Target, a TIGR04540 family protein from Clostridium: MISNIRTFYKSQADLGYALRKYIDDYFDNKIPDVELRENISKIVEENKDKVFKEGDITKKLQQILGKNRLKILISIVKDI

Starting binder, a nanobody (VHH) of 116 residues: EVKLVESGGGLVQPGGSLRLSCAASGSISRFFLMGWYRQTPGKQRDLVADILGGGSASYGDSVKGRFTISRDNTKNTVYLQMNSLKPEDTAVYYCYGNDSSLNKYWGQGTQVTVSS

In silico complex, binder last:
């Protein structure tokens, strides 16, 4: 059963902090792998214009997430 | 149609080096991620290395320090410099790309064999 989450974000910053929170909750063992993967996949699919600019992950999103969280994001996006 | 074309594989002695290349045909500049996986018979594909458009790279533990990934965004080409090769590096190496529309692309693979 998938949690009901907000999937649309109006800015790169709002998107970034939402993804950061979900990944931090995962690092804290508050959510299981399946839930993290499903939530992040929905968010990326519905906000591609804020995740990507000119074919790359935006610098803003990379800055908000940092290296370790970005690796988690990339691992999930590869499987979408 | 976008296709990934690998080159540079072959037979090499332990301790040797190889450089793999993978170019995207079809003139696409939207790969946010490019990389390499490898597979030995009977095993799953393992991540070797990947690299973002801005140059940030990740490596599998068994190749860290020996392999270097790089990319040339103007040519949509990714490279893998493999140094200090070991018999355990013997595998089929697959190029991988992921674009900003979330499409996934795999090359057909190139064999790397490390043997005396």
């Amino acid at each position: 059963m998938i949690s009901n989450i907000r999937t649309f974000y109006k800015s790169q910053a709002d998107l970034g902090y939402a993804l950061r929170k979900y990944i931090d909750d995962y690092f804290d063992n508050k959510i299981p792998d399946v839930e993290l993967r499903e939530n992040i996949s929905k968010i990326v699919e519905e906000n591609k214009d804020k995740v990507f600019k000119e074919g790359d992950i935006t610098k803003k999103l990379q800055q908000i997430l940092g290296k370790n969280r970005l690796k988690i994001l990339i691992s999930i996006v590869k499987d979408i | 149609e976008v296709k990934l074309v690998e080159s540079g594989g072959g037979l090499v002695q332990p301790g040797g080096s190889l450089r793999l290349s993978c170019a995207a045909s079809g003139s696409i500049s939207r790969f946010f991620l490019m990389g390499w996986y490898r597979q030995t018979p009977g095993k799953q594909r393992d991540l070797v290395a990947d690299i973002l458009g801005g140059g940030s790279a990740s490596y599998g533990d068994s190749v860290k320090g020996r392999f270097t990934i790089s990319r040339d965004n103007t040519k949509n080409t990714v490279y893998l410099q493999m140094n200090s090769l070991k018999p355990e590096d013997t595998a089929v190496y697959y190029c991988y790309g992921n674009d900003s529309s979330l499409n996934k692309y795999w090359g057909q693979g190139t064999q790397v064999t490390v043997s005396s």

The site on the target combines helical residues (V44, E45, K48, I74, V77, K78 and D79) with the loop from F52 to I57 and the terminal I80. Residues are numbered sequentially along each chain, not by an antibody scheme.

In the starting design, binder F32 in CDR1 lies between the target's loop and V77, while binder L102 in CDR3 covers a neighbouring patch around target F52. Target K78 forms a salt bridge with binder D50 and a hydrogen bond with binder Y37. All structures are predicted, and every outcome comes from comparing computed interfaces rather than from measurement.

## Step 1: L102->Y

Following L102->Y, the binder is predicted to bind the target more weakly. The leucine sits among target V44, E45, K48, F52 and I80, whereas the tyrosine variant cannot be placed reliably. A bulky ring with a polar tip may fit this patch less well than a compact aliphatic group. The starting design remains the best so far.

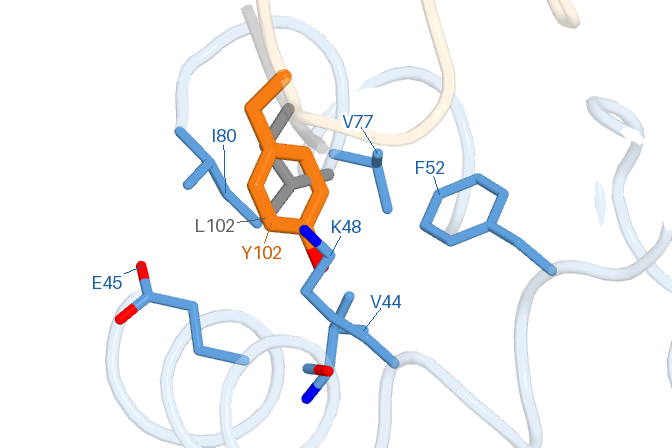
L102->Y near target V44, E45, K48, F52 and I80, with the old side chain gray, the new one orange and target residues blue. Only one of the repeated predictions is pictured each time, with dashes for its possible hydrogen bonds; the text goes by what most predictions agree on, which may be fewer bonds.

## Step 2: L102->K

The L102->K variant is predicted to engage the target far less strongly than the best design so far, and is dropped. No dependable binding geometry emerges. Lysine probably brings an unwelcome charge to the nonpolar surface of target V44, F52 and I80, close to the like charge of K48.

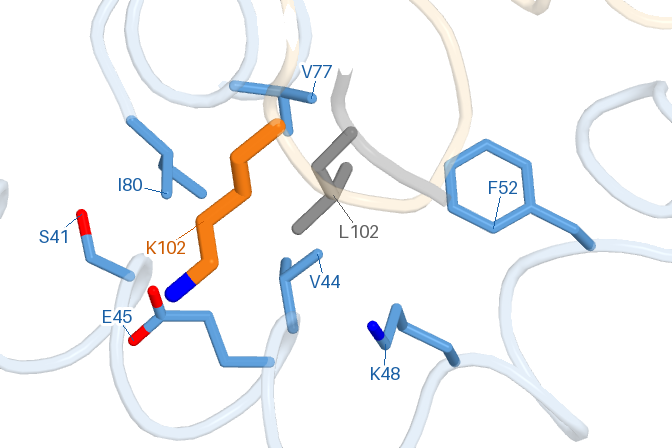
L102->K, laid onto the earlier design's pose, near target V44, E45, K48, F52 and I80.

## Step 3: L33->M

Once L33->M is made in CDR1, the modelled interaction is undermined, so leucine stays. It rests against target I74 and K78, while the methionine's contacts are uncertain. Both residues are hydrophobic, which suggests that leucine's branched, less flexible shape matters here.

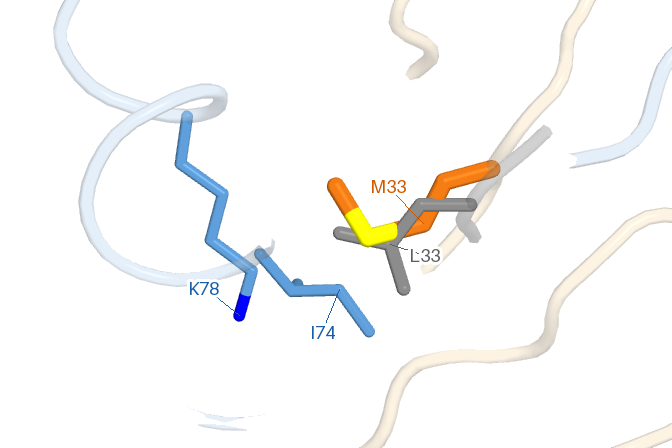
L33->M beside target I74 and K78.

## Step 4: F31->M and S58->H

With F31->M in CDR1 and S58->H in CDR2, the predicted grip on the target is looser than before. Binder residue 31 goes from grazing target G55 and D56 to grazing only G55, and H58 packs against target K71, which the serine scarcely reached.

Elsewhere, binder L52 gains contact with target I57, and the backbone of binder G53 and G54 hydrogen-bonds to target D56. However, target G55 loses its backbone hydrogen bond with binder F32 and its packing with binder R30 and S100. The exchange appears unfavorable, though neither substitution can be blamed alone. Neither is kept.

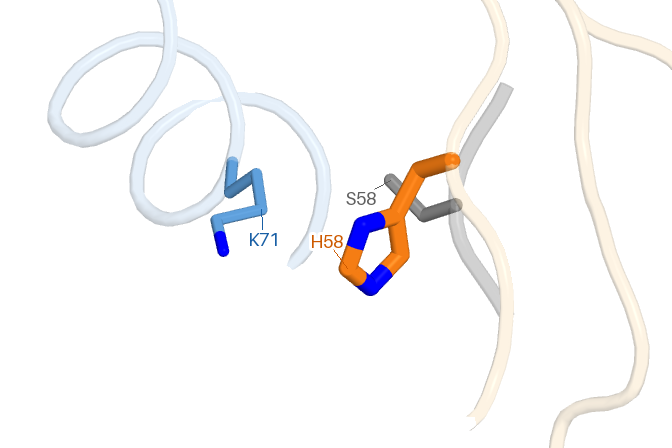
S58->H beside target K71.

## Step 5: N98->Y

Swapping in N98->Y in CDR3 is expected to leave a much weaker binder, and the change is discarded. The asparagine only brushes target V77 and K78, and the variant has no trustworthy placement. There may be too little room for a rigid ring at this end of the target's helix.

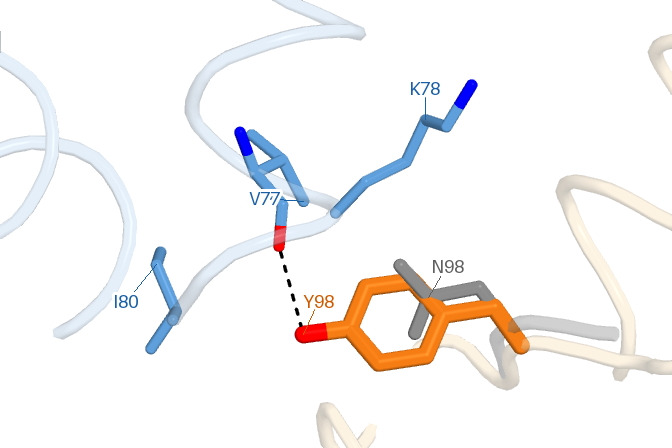
N98->Y near target V77, K78 and I80.

## Step 6: F32->T and Y96->W

It would seem that F32->T with Y96->W leaves predicted affinity far lower, so neither is retained. Binder F32 contacts target F52, D56, I57 and V77, and binder Y96 lies against target K78. The new contacts are unresolved. Threonine may underfill the hydrophobic surface, or tryptophan may crowd the lysine, but the two effects cannot be separated.

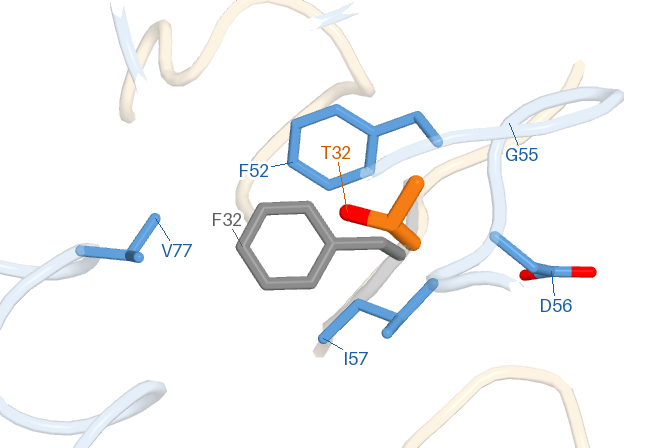
F32->T, superposed on the earlier pose, with target F52, G55, D56, I57 and V77.

## Step 7: N98->Q and L102->D

Following N98->Q and L102->D, computed binding is much weaker, and the pair is dropped. The variant finds no convincing position. Glutamine only lengthens a side chain at the margin of target V77 and K78, whereas aspartate puts a negative charge by target F52, I80 and acidic E45. The earlier results at binder position 102 make aspartate the likelier cause, although it is not tested alone.

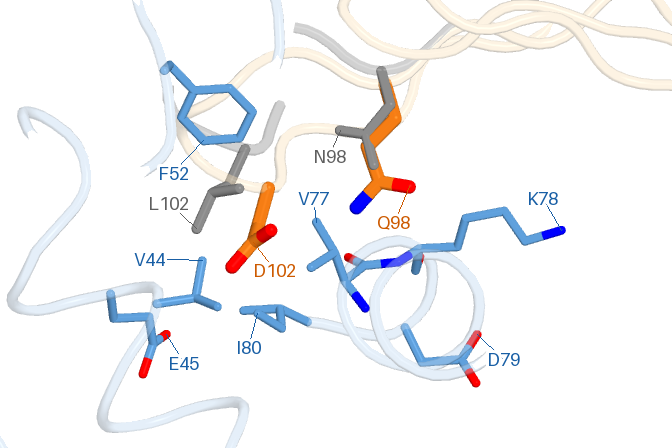
L102->D and N98->Q, laid onto the earlier pose, near target E45, F52, V77, K78 and I80.

## Step 8: F31->N

The F31->N variant is modelled as engaging the target far less strongly than the best design so far, and is set aside. Binder F31 merely skims target G55 and D56, and the variant's placement is uncertain, so the contacts do not explain the loss. The ring may instead support the shape of CDR1.

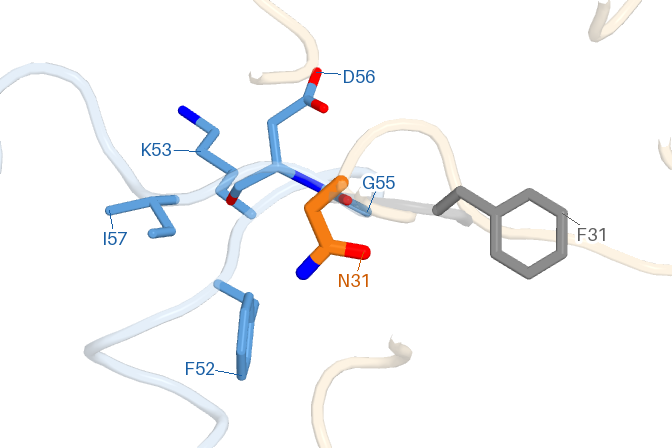
F31->N, overlaid on the earlier pose, near target F52, K53, G55, D56 and I57.

## Step 9: F32->L

Once F32->L is made, the predicted interaction is severely undermined, and phenylalanine stays. No reliable arrangement replaces the ring's packing against target F52, D56, I57 and V77. Hydrophobicity alone seems insufficient at this position, where a broad aromatic surface is probably needed to span the target's loop and helix.

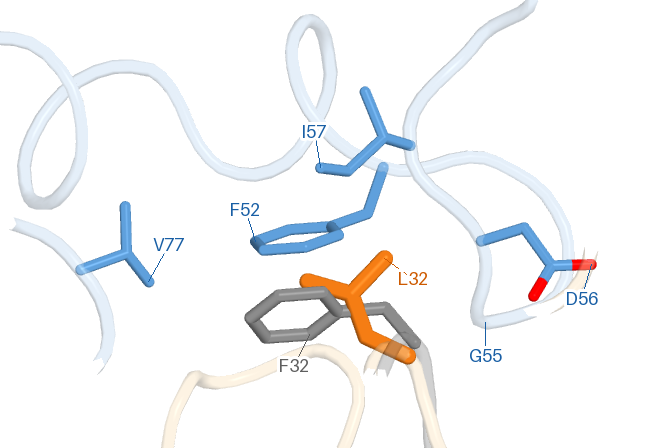
F32->L, laid onto the earlier pose, with target F52, G55, D56, I57 and V77.

## Step 10: N98->K and S100->T

With N98->K and S100->T in CDR3, the predicted grip is tighter than before. Where asparagine hardly reached the target, K98 hydrogen-bonds to the backbone of target V77, K78 and I80. Carbonyl groups exposed at the C-terminal end of a helix suit a positive amine on a long, flexible arm.

Binder T100 keeps the serine's contact with target F52 but not with G55. The backbone hydrogen bond with target G55 passes from binder F32 to binder G53. Binder R30 also loses its packing with target G55, as binder F32 does with target D56. The lysine's bonds are a plausible source of the gain, but this step does not isolate them. Both substitutions are carried forward.

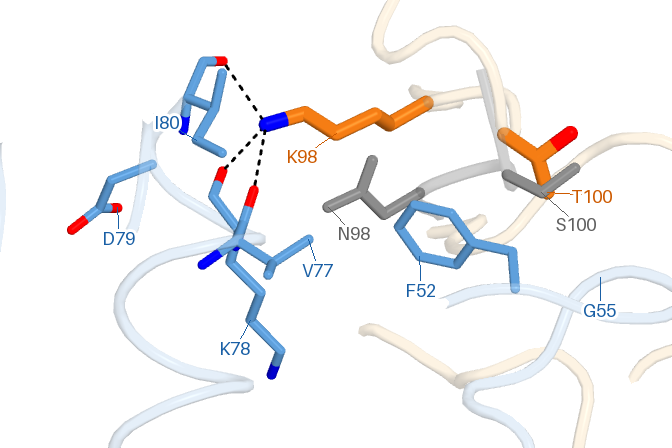
S100->T and N98->K with target F52, G55, V77, K78 and I80.

## Step 11: F31->N and K98->E

Swapping in F31->N and K98->E is predicted to give a far weaker binder, so the step 10 design stands. The variant cannot be positioned with confidence. Glutamate cannot donate the lysine's hydrogen bonds and may be repelled by the target's C-terminus. However, F31->N was already very costly alone, so the glutamate's share is unknown.

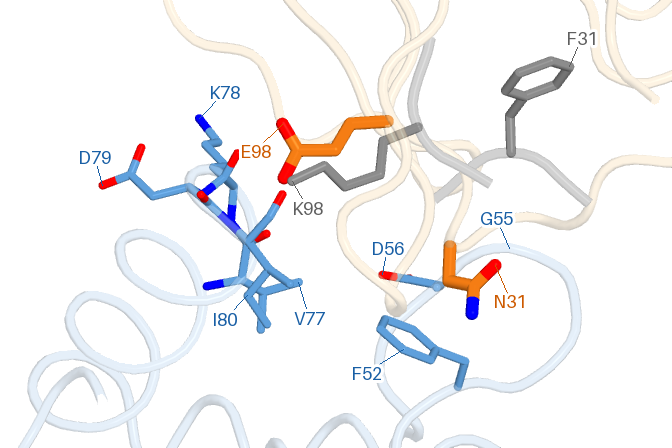
K98->E and F31->N, superposed on the earlier pose, near target G55, D56, V77, K78 and I80.

## Step 12: G53->I

G53->I in CDR2 leaves computed affinity higher and joins the best design so far. The glycine's backbone hydrogen bond with target G55 gives way to isoleucine packing against target G55 and D56, and binder T100 now reaches G55 too. Because the target's glycine leaves the loop backbone exposed, covering it with a side chain may be worth more than the lost bond.

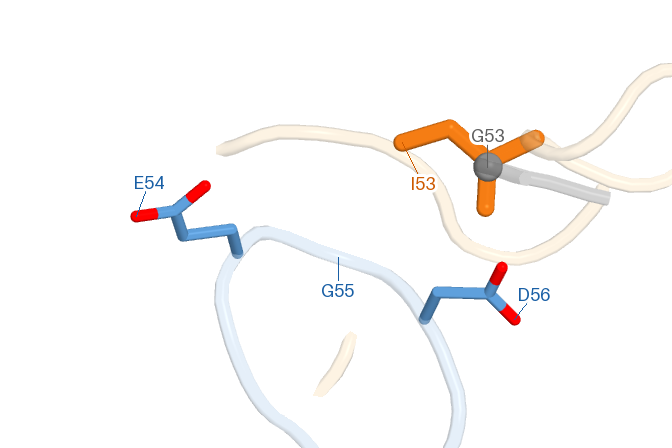
G53->I beside target E54, G55 and D56.

## Step 13: G54->R and L102->A

Following G54->R and L102->A, the binder is expected to bind far more weakly, and neither is kept. Its position on the target is unclear. Alanine is probably too short to replace leucine against target E45, K48, F52 and I80. Arginine, replacing a glycine that only grazes target D56, could also distort CDR2.

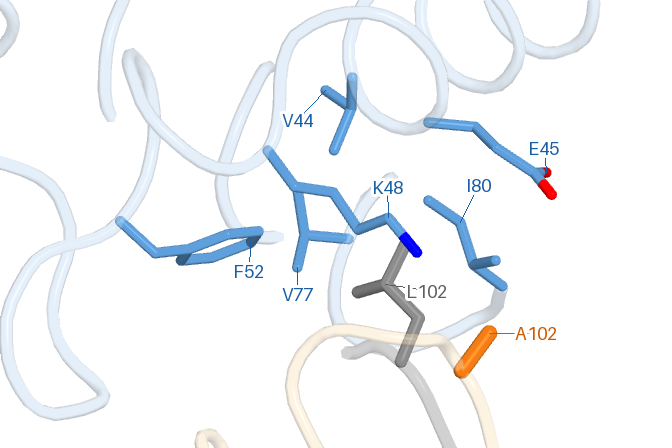
L102->A near target V44, E45, K48, F52 and I80.

## Step 14: F32->W and T100->Q

The variant with F32->W and T100->Q is predicted to engage the target more strongly than the best design so far. Binder W32 retains contact with target F52, I57 and V77 and extends to I74 and K78. Binder Q100 still lies against target F52 and G55 and adds a hydrogen bond to the G55 backbone. The larger ring and the longer polar side chain may both contribute, and they are carried forward together.

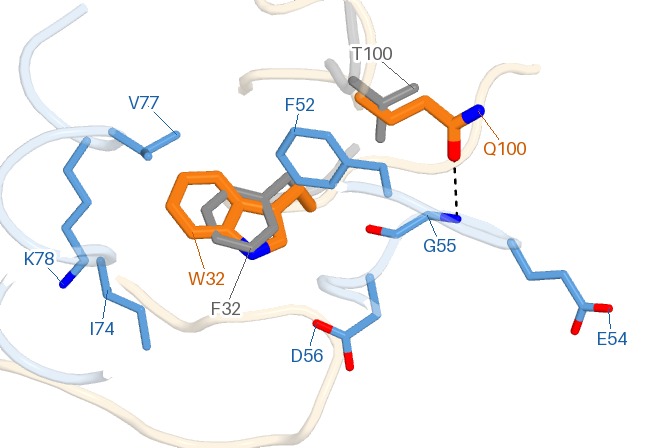
F32->W and T100->Q with target F52, G55, I74, V77 and K78.

## Step 15: K98->A

Once K98->A is made, the modelled interaction is greatly weakened, so lysine is retained. A methyl group cannot reproduce its hydrogen bonds to the backbone of target V77, K78 and I80, and no credible complex emerges. This single substitution isolates K98 and supports its role as an anchor.

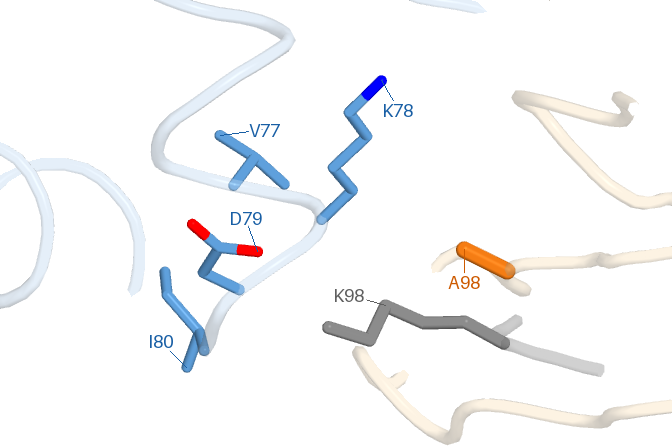
K98->A near target V77, K78, D79 and I80.

## Step 16: I53->G and Q100->S

With I53->G and Q100->S, both returns to starting residues, the predicted grip is much looser than before. Binder G53 only skims target G55 and D56. Binder S100 keeps target F52 but loses the packing and hydrogen bond at G55. Binder W32 meanwhile gains target G55 and loses I57 and I74, suggesting that the two larger side chains help keep the ring seated. Neither reversal is kept.

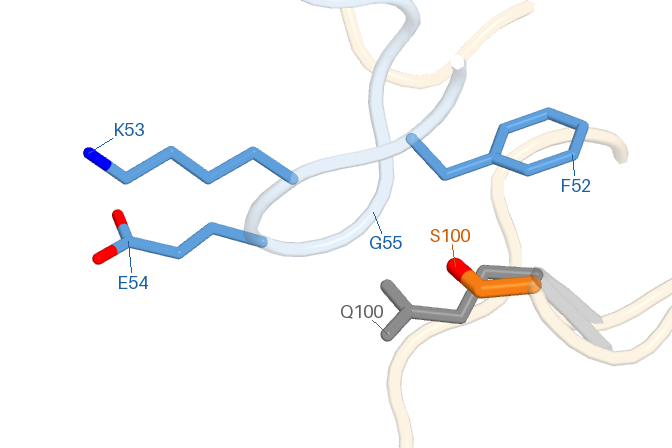
Q100->S beside target F52, K53, E54 and G55.

## The resulting design

The best design overall comes from step 14 and is predicted to bind far better than the start. It carries F32->W, G53->I, N98->K and S100->Q, and its interface is modelled with confidence.

Final sequence: EVKLVESGGGLVQPGGSLRLSCAASGSISRFWLMGWYRQTPGKQRDLVADILIGGSASYGDSVKGRFTISRDNTKNTVYLQMNSLKPEDTAVYYCYGKDQSLNKYWGQGTQVTVSS

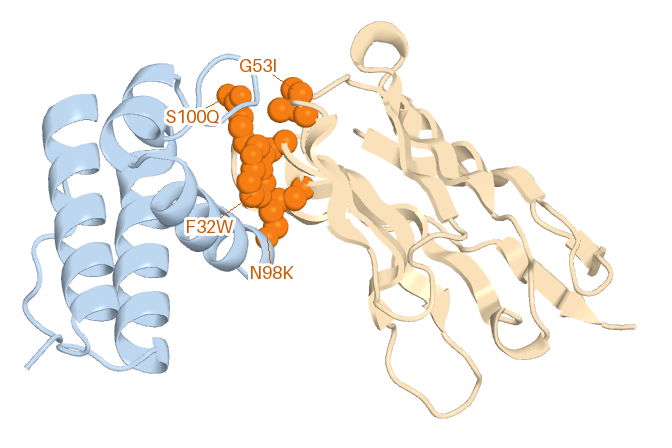
The whole final complex, with the target pale blue, the binder pale orange and side chains that differ from the start as orange spheres.

## What the target wants from a binder

The predictions favor three anchors on the binder. Position 32 takes a large aromatic residue across target F52, I57, I74, V77 and K78. Position 102 takes leucine against target E45, K48, F52 and I80. Position 98 takes lysine, donating hydrogen bonds to the target's C-terminal backbone.

Around these, the models favor covering target G55 with binder I53 and a long hydrogen-bond donor such as Q100, although glutamine is never tested alone. Binder L33 and the D50 salt bridge hold target K78 in both the starting and final designs.

The predictions argue against aromatic, charged or very small residues at binder position 102, smaller nonaromatic residues at 32, tyrosine or alanine at 98, and methionine at 33. They also favor keeping binder F31, a reminder that a residue with little direct contact is not necessarily free to change.